User: The target is a JAB domain-containing protein from Archaea: MRLNEFIDSVNAAANKFFLRVEILAKTENAVKIRINLSGNIFLQFYYNQESNTSNYVLVGWNRRLYGRDSVGGRWHRHPADNPDEHDTSKDGKREVSPDEFLEEALHVLKAQWK

The starting minibinder is: MDDDDDDDDDDYYDDGRTYTASEYFQMLIQELTELIKKILFFIRAANDDGTSDETLEFLFIQLIIRLMSVLSLLRAFIDALRRRRQ

A model of the two together, with the target as the first chain:
């Protein structure tokens, strides 16, 4: 995937839910993008087109609450109930779009209301 | 080697930092301002016939997220005031 295509996909996902996008860093081959949900909670999307590496995180109060990444060439999930765990099940290994990750993150946060 | 070397962003790591009561109060005011903006936007969206129920649900989730953040900051502010008195 080209870097600009990735940026466009994150922008489209954010616009769907009326959220602002902030580009934190951009190089020739990599980008780091943040979507703020509140003053303490944000989503962050990293993509490197050279290594084809993705890292998507939901951060709350300076801790990873949820995540999915493809470091090492395979996708895995950091589940909400144990974010330090590598979930390599079929669903944990599934590649997700920025739009899908944003929806998952909102559901993770909603589940914390119980 | 562990797959956890995917942590490319140092900005989100918690270093155990706490803030002063004044700092928490400023964060609280800013968060309240953003909550009010989201409420007004939600009301406009709810009055717009073109807004789908799915969109309204996600906007409502975002309102609740902001509200929970406000309550958390209020609690942190009160705790910081108690620390100053000790």
């Amino acid at each position: 995937m080209r870097l600009n295509e990735f940026i466009d996909s994150v922008n489209a996902a954010a616009n769907k839910f009326f959220l602002r996008v902030e580009i934190l860093a951009k190089t020739e081959n990599a980008v780091k993008i943040r979507i703020n949900l509140s003053g303490n909670i944000f989503l962050q999307f990293y993509y490197n087109q050279e290594s084809n590496t993705s890292n998507y995180v939901l951060v709350g109060w300076n801790r990873r609450l949820y995540g999915r990444d493809s470091v090492g060439g395979r996708w895995h999930r950091h589940p909400a109930d144990n974010p330090d765990e590598h979930d390599t099940s079929k669903d944990g290994k599934r590649e997700v779009s920025p739009d899908e990750f944003l929806e998952e993150a909102l559901h993770v946060l909603k589940a914390q209301w119980k | 080697m562990d797959d956890d070397d995917d942590d490319d962003d140092d900005d989100y790591y918690d270093d155990g930092r706490t803030y002063t009561a004044s700092e928490y109060f400023q964060m609280l005011i800013q968060e309240l301002t953003e909550l009010i903006k989201k409420i007004l936007f939600f009301i406009r969206a709810a009055n717009d016939d073109g807004t789908s129920d799915e969109t309204l649900e996600f906007l409502f989730i975002q309102l609740i997220i902001r509200l929970m953040s406000v309550l958390s900051l209020l609690r942190a502010f009160i705790d910081a005031l108690r620390r100053r008195r000790q």

Where do they meet?

Reply: The binder's second helix lies against target Phe17, Leu37, Leu106, Leu109 and Trp113, with polar contacts at Asn40 and Lys110. Its first helix reaches target Phe18, and its acidic N-terminal loop reaches Lys32 and Arg64. All structures and outcomes here are computed, with no measurement behind them. Each design is compared with the best so far, the template.

User: Binder Tyr13 grazes target Asn62, and Leu59 rests on target Phe18. Is binding gained or reduced with Y13I+L59G?

Reply: Reduced, in the prediction, and no reliable pose emerges. Glycine removes a nonpolar side chain and may loosen the second helix, though either mutation could be responsible.

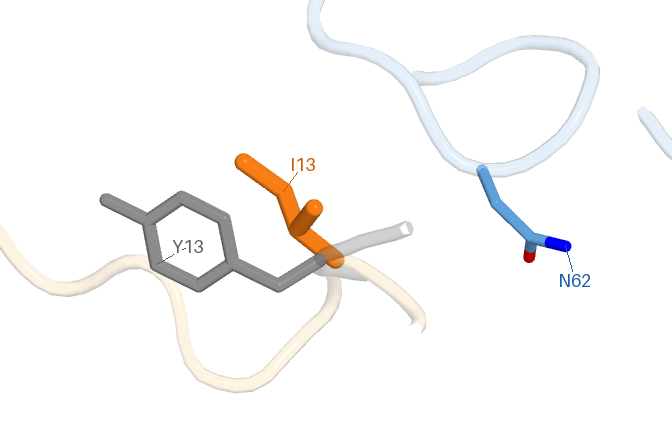
Y13I beside target Asn62, with the old side chain gray, the new one orange and target residues blue. Each close-up shows one of several predicted models, with close polar atoms joined by dashes; the description keeps to bonds found in a majority of the models.

User: Ser69, in the second helix, hydrogen-bonds to target Asn40. Would S69T bind any differently?

Reply: Yes, more strongly as modelled, and it becomes the template. Thr69 keeps that bond, adds one to target Ser38 and packs against it, probably helped by its extra methyl group.

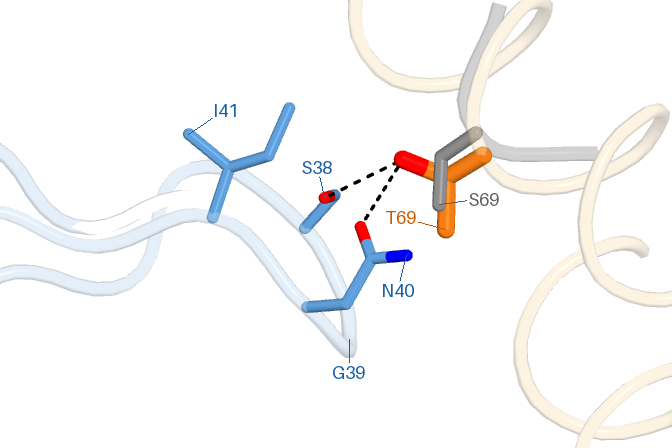
S69T among target Ser38, Gly39, Asn40 and Ile41.

User: Loop residue Asp3 brushes target Val71 and His86, while first-helix Ala45 has no steady partner. Describe D3F+A45E.

Reply: Improvement, predicted to be large, so both carry forward. Phe3 settles against target Ala25, Thr27, Ala30, Val31, Lys32 and Tyr46, and Glu45 skims Phe18. Binder Leu67 and Leu71 also gain target Trp113, and binder Ser72 gains Trp61. The broader packing may explain this, but neither mutation is isolated.

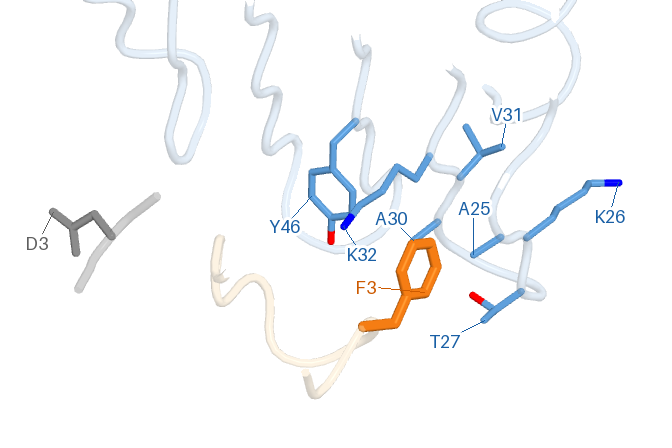
D3F near target Ala25, Thr27, Lys32 and Tyr46, with the old binder overlaid on the new pose.

User: Binder Asp10 has no lasting contact, and Phe41 lies against target Phe18. Would D10E+F41M compromise the hold?

Reply: Yes, a weaker hold is expected. Glu10 stays free and Met41 still meets Phe18. Despite gains elsewhere, the second helix loses contacts with target Trp61 and Trp113, which may be the cost.

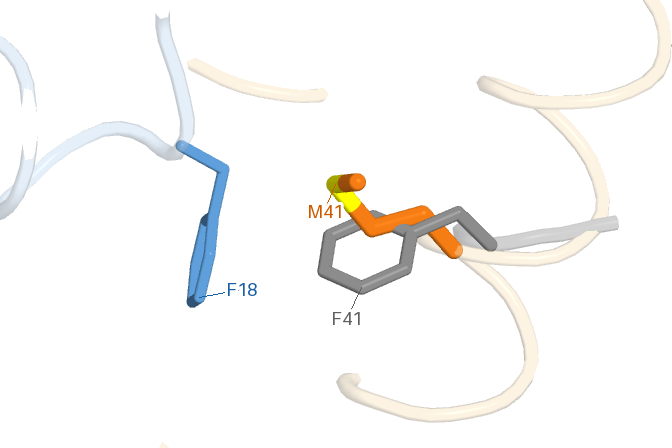
F41M beside target Phe18.

User: In the second helix, Phe58 touches target Phe17, Glu103, Leu106 and His107, and Met68 touches target Trp61 and Trp113. Is binding gained or reduced with F58L+M68H?

Reply: Greatly reduced, by prediction. Leu58 keeps only Phe17, and His68 only Trp113. A smaller side chain and a more polar one probably cover this surface poorly, though their shares are unknown.

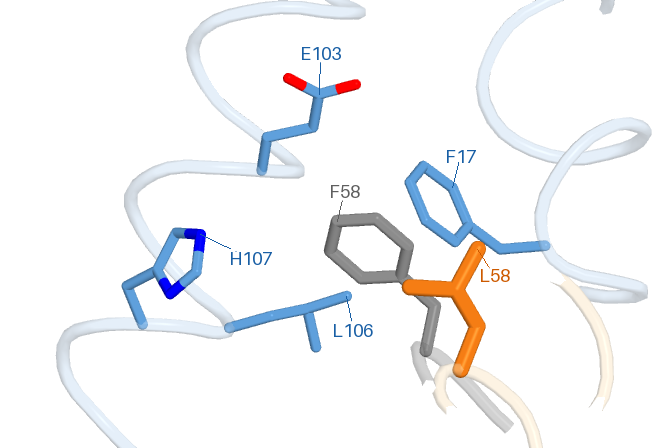
F58L with target Phe17, Glu103, Leu106 and His107.

User: Binder Tyr13 grazes target Asn62, and Ile65 sits among target Leu37, Ile41 and Leu109. Would Y13D+I65K bind any differently?

Reply: Yes, far more weakly as computed, with no dependable pose. Burying lysine's charge among hydrocarbon side chains is the likely problem, although Asp13 may contribute.

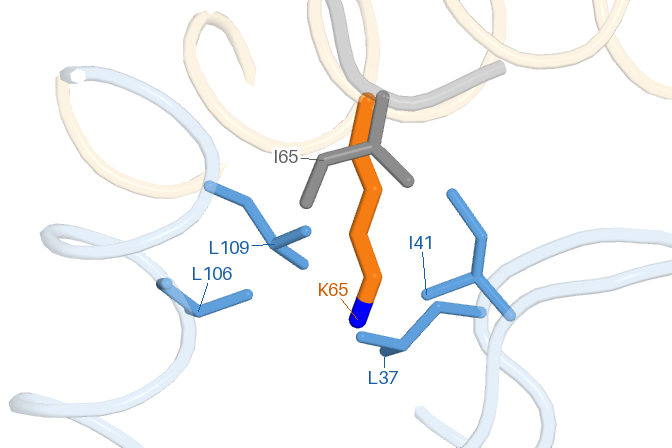
I65K overlaid on the earlier pose, near target Leu37, Ile41, Leu106 and Leu109.

User: Binder Phe3 covers the patch around target Tyr46, and Arg66 leans on target Ser38. A verdict on F3G+R66Q?

Reply: Decline, and a steep one in the prediction. Gly3 holds nothing steadily, and Gln66 only brushes target Leu37 and Ser38. The pose shifts, and second-helix contacts with target Glu103, Leu106 and Trp113 are lost, so the damage may extend beyond the mutated positions.

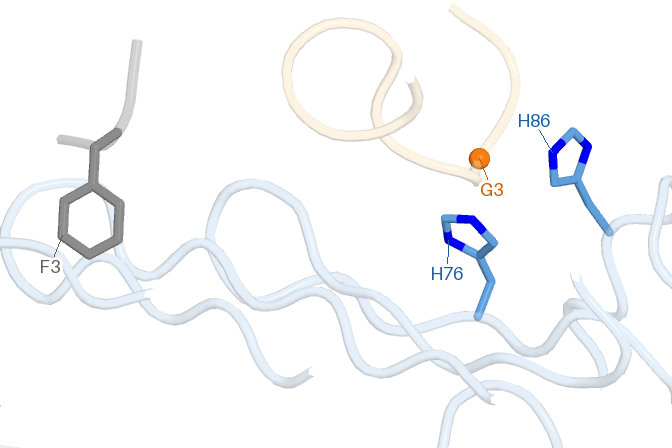
F3G near target His76 and His86, with the old binder overlaid on the new pose.

User: Glu54, in the second helix, sits near the like-charged target Glu103. Would E54M compromise the hold?

Reply: Yes, severely, as modelled. Met54 finds no stable partner, and binder Leu67 and Leu71 lose target Trp113. Removing a repulsion would ordinarily help, and the local contacts don't explain this result.

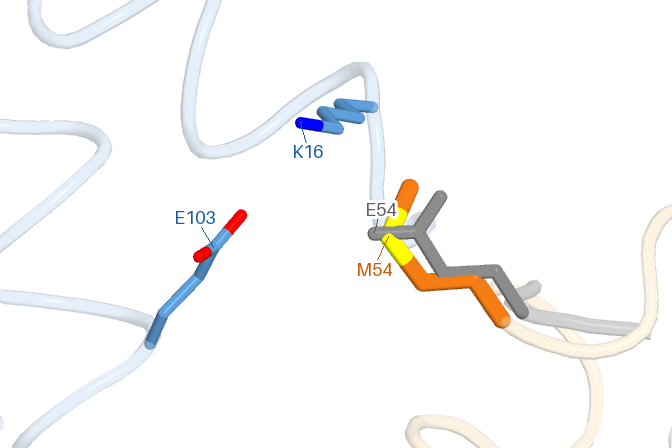
E54M with target Lys16 and Glu103.

User: Binder Arg66 rests against target Ser38. Is binding gained or reduced with R66K?

Reply: Predicted binding is sharply reduced. Lys66 hardly reaches target Leu37 and Ser38, and its binder neighbours lose packing on target Trp113, Trp61 and Asn40. The charge is preserved, so arginine's reach or flat guanidinium group probably matters, and glutamine lacks both too.

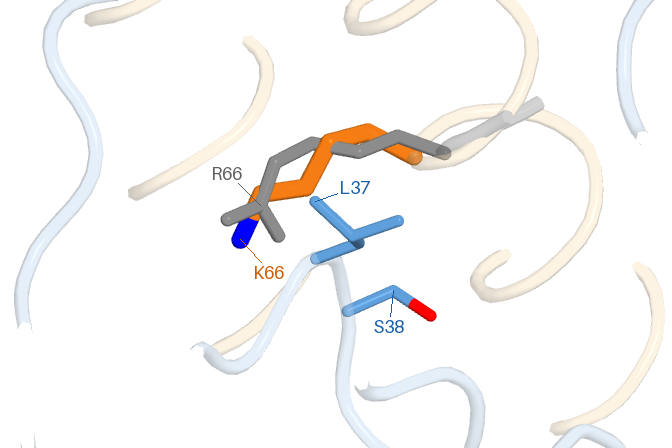
R66K beside target Leu37 and Ser38.

User: Binder Glu54 faces target Glu103, and Phe58 contacts target Phe17, Glu103, Leu106 and His107. Would E54K+F58M bind any differently?

Reply: Yes, more strongly by prediction, making this the template. Lys54 forms a salt bridge with Glu103, while flexible Met58 retains Phe17, Glu103 and Leu106. Turning repulsion into attraction is a plausible reason, though the two mutations can't be separated.

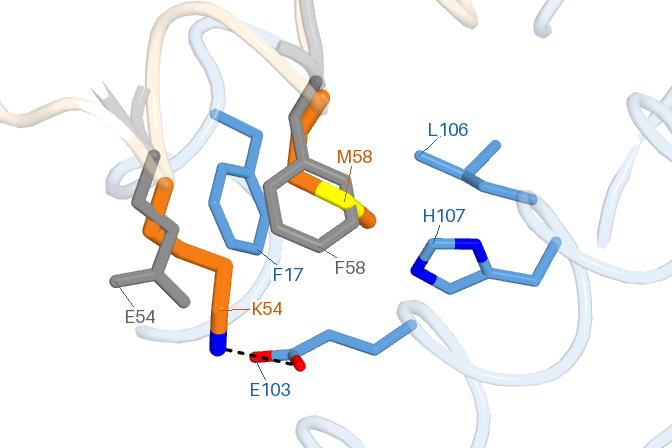
E54K+F58M with target Phe17, Glu103, Leu106 and His107.

User: Loop residue Tyr12 lies on target Phe42, Val57, Val59 and Arg64, and binder Leu59 on target Phe18. Sum up Y12F+L59Y.

Reply: Decline, computed to be large. Phe12 loses Val57, and Tyr59 meets target Phe17 in place of Phe18. The bulkier ring may fit badly at position 59, but the hydroxyl lost at 12 could also count.

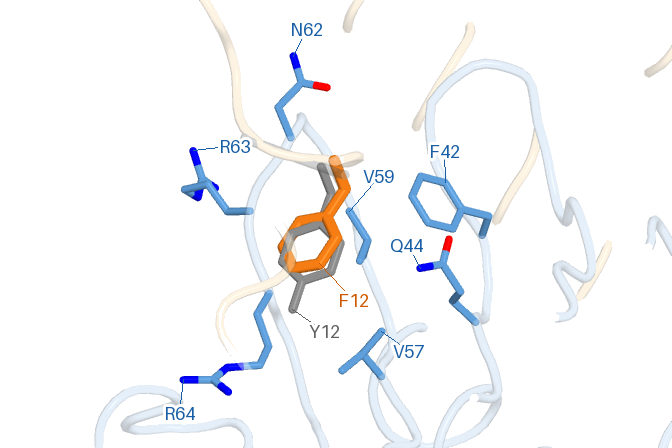
Y12F with target Phe42, Val57, Val59 and Arg64.

User: Binder Phe41 touches target Phe18, and Leu71 touches target Trp113. Would F41L+L71R compromise the hold?

Reply: Unlikely; the hold is predicted to tighten, and both join the template. Each keeps its partner, while binder Lys54 adds packing on target Phe17 and Glu103, and binder Thr55 on Phe18. Arginine can lie favorably against a tryptophan ring, and the smaller leucine may let the helices settle, so either could help.

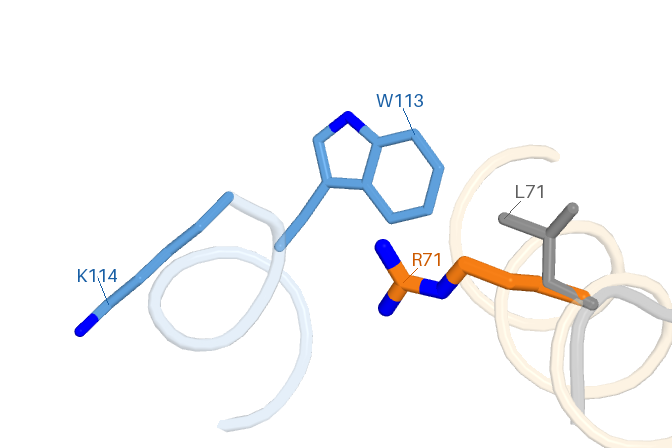
L71R beside target Trp113 and Lys114.

User: In the second helix, Gln62 hydrogen-bonds to the backbone of target Phe17 and touches Leu19, while binder Ser72 hydrogen-bonds to target Trp61. Is binding gained or reduced with Q62V+S72A?

Reply: Much reduced, as modelled. Val62 retains Leu19, and Ala72 only skims Trp61. Neither new side chain can hydrogen-bond, which probably accounts for the combined loss.

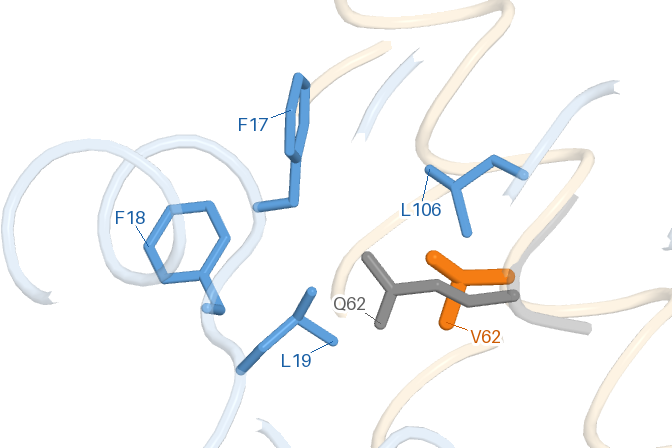
Q62V among target Phe17, Phe18, Leu19 and Leu106.

User: Binder Tyr12 now rests on target Val59. Would Y12K bind any differently?

Reply: No, predicted binding is essentially the same, and the template stays. Lys12 sits near the like-charged target Lys32, but binder Tyr13 takes up target Phe42 and Val59, perhaps compensating. That tolerance casts more suspicion on L59Y in the earlier pair.

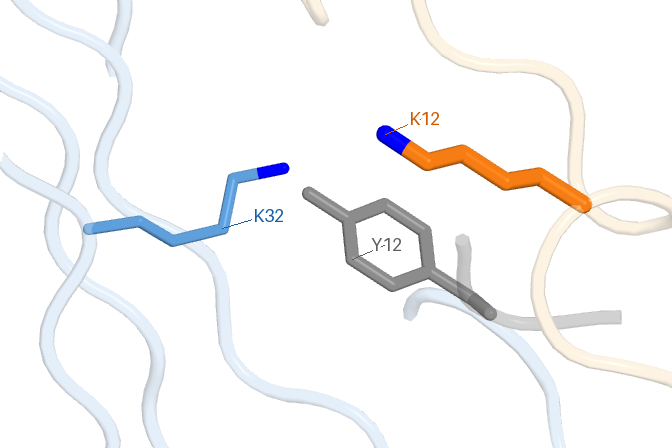
Y12K near target Lys32, with the old binder overlaid on the new pose.

User: In the binder's loop, Asp4 brushes target Tyr46, and Asp6 has no steady partner. A verdict on the effect of D4N+D6Y?

Reply: None to speak of is predicted, so neither is kept. Asn4 makes a backbone hydrogen bond with target Asn48. Tyr6 lies against target Lys32, Tyr46 and Asn55 and hydrogen-bonds to Gln44. The cost of ordering a flexible loop may offset these contacts.

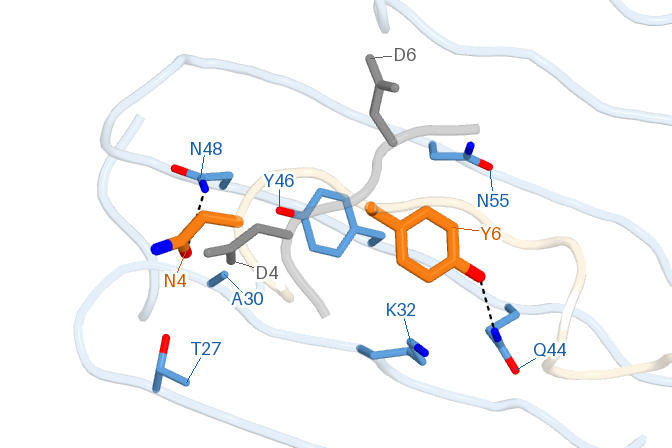
D4N+D6Y with target Lys32, Gln44, Tyr46, Asn48 and Asn55.

User: Binder Phe3 contacts target Ala25, Thr27, Ala30, Val31 and Tyr46, with a backbone hydrogen bond to Tyr46. Would F3Y compromise the hold?

Reply: Unlikely; the computed hold stays about the same, and the template stands. Yet Tyr3 has no lasting target contact, which suggests this patch is dispensable in the present template.

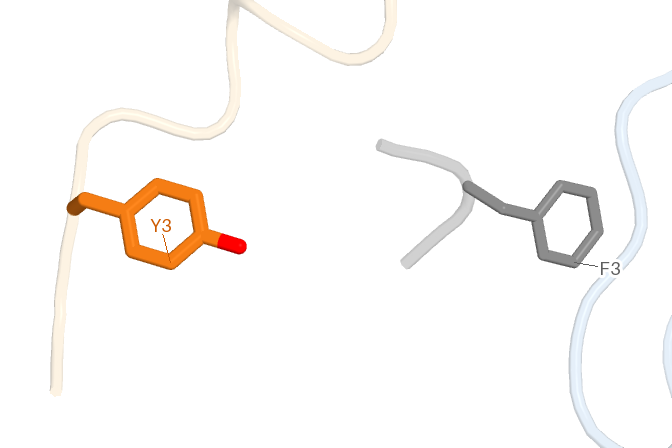
F3Y with the old binder overlaid on the new pose and no target residue close enough to draw.

User: Binder Asp7 is near the like-charged target Asp69, and Ile65 nestles among target Leu37, Ile41, Leu106 and Leu109. Is binding gained or reduced with D7E+I65K?

Reply: Heavily reduced in the prediction, with no trustworthy pose. Both designs containing Lys65 behave this way, pointing to charge in a hydrophobic pocket, although I65K never appears alone.

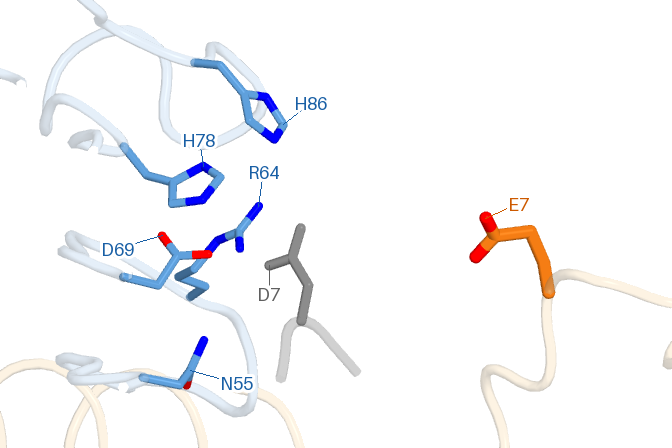
D7E overlaid on the earlier pose, near target Asn55, Arg64 and Asp69.

User: Which design is best overall?

Reply: The one combining D3F+F41L+A45E+E54K+F58M+S69T+L71R. Its interface is confidently modelled, and it is predicted to bind far better than the start.

Its sequence is: MDFDDDDDDDDYYDDGRTYTASEYFQMLIQELTELIKKILLFIREANDDGTSDKTLEMLFIQLIIRLMTVRSLLRAFIDALRRRRQ

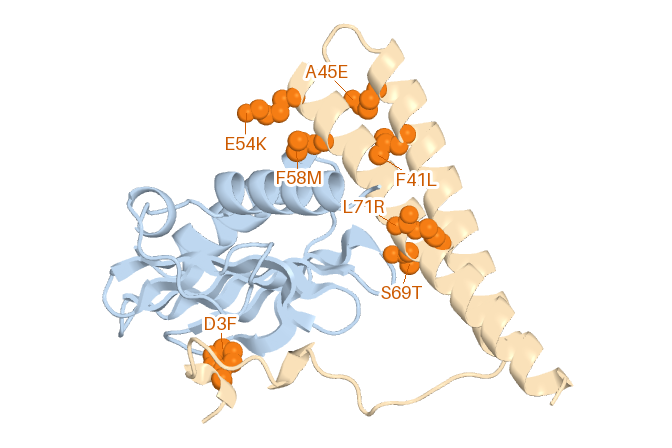
The final complex, with the target pale blue, the binder pale orange and side chains that differ from the start as orange spheres.

User: What does this target want from a binder?

Reply: The predictions favor a second helix with a nonpolar centre: Ile65 in the target's pocket of Leu37, Ile41, Leu106 and Leu109, methionine or phenylalanine at 58 spanning target Phe17 and Leu106, and leucines at 41 and 59 on target Phe18. Binder Ile64, Leu67, Met68 and Arg71 cover target Trp113, where several weaker designs lose contact.

Around that centre, they favor Lys54 opposite target Glu103, Arg66 on target Ser38, and Thr69 bonded to target Ser38 and Asn40. Binder Gln62 and Ser72 supply hydrogen bonds to the target's Phe17 backbone and Trp61. Several of these preferences rest on paired mutations. The binder's loop seems more forgiving, accepting either phenylalanine or tyrosine at 3 and lysine at 12, and extra contacts there need not help.

The predictions argue against methionine at 54 and lysine at 66 and, from paired mutations, against charge at 65, glycine or tyrosine at 59, thinner packing at 58 and 68, and removing the hydrogen bonds at 62 and 72.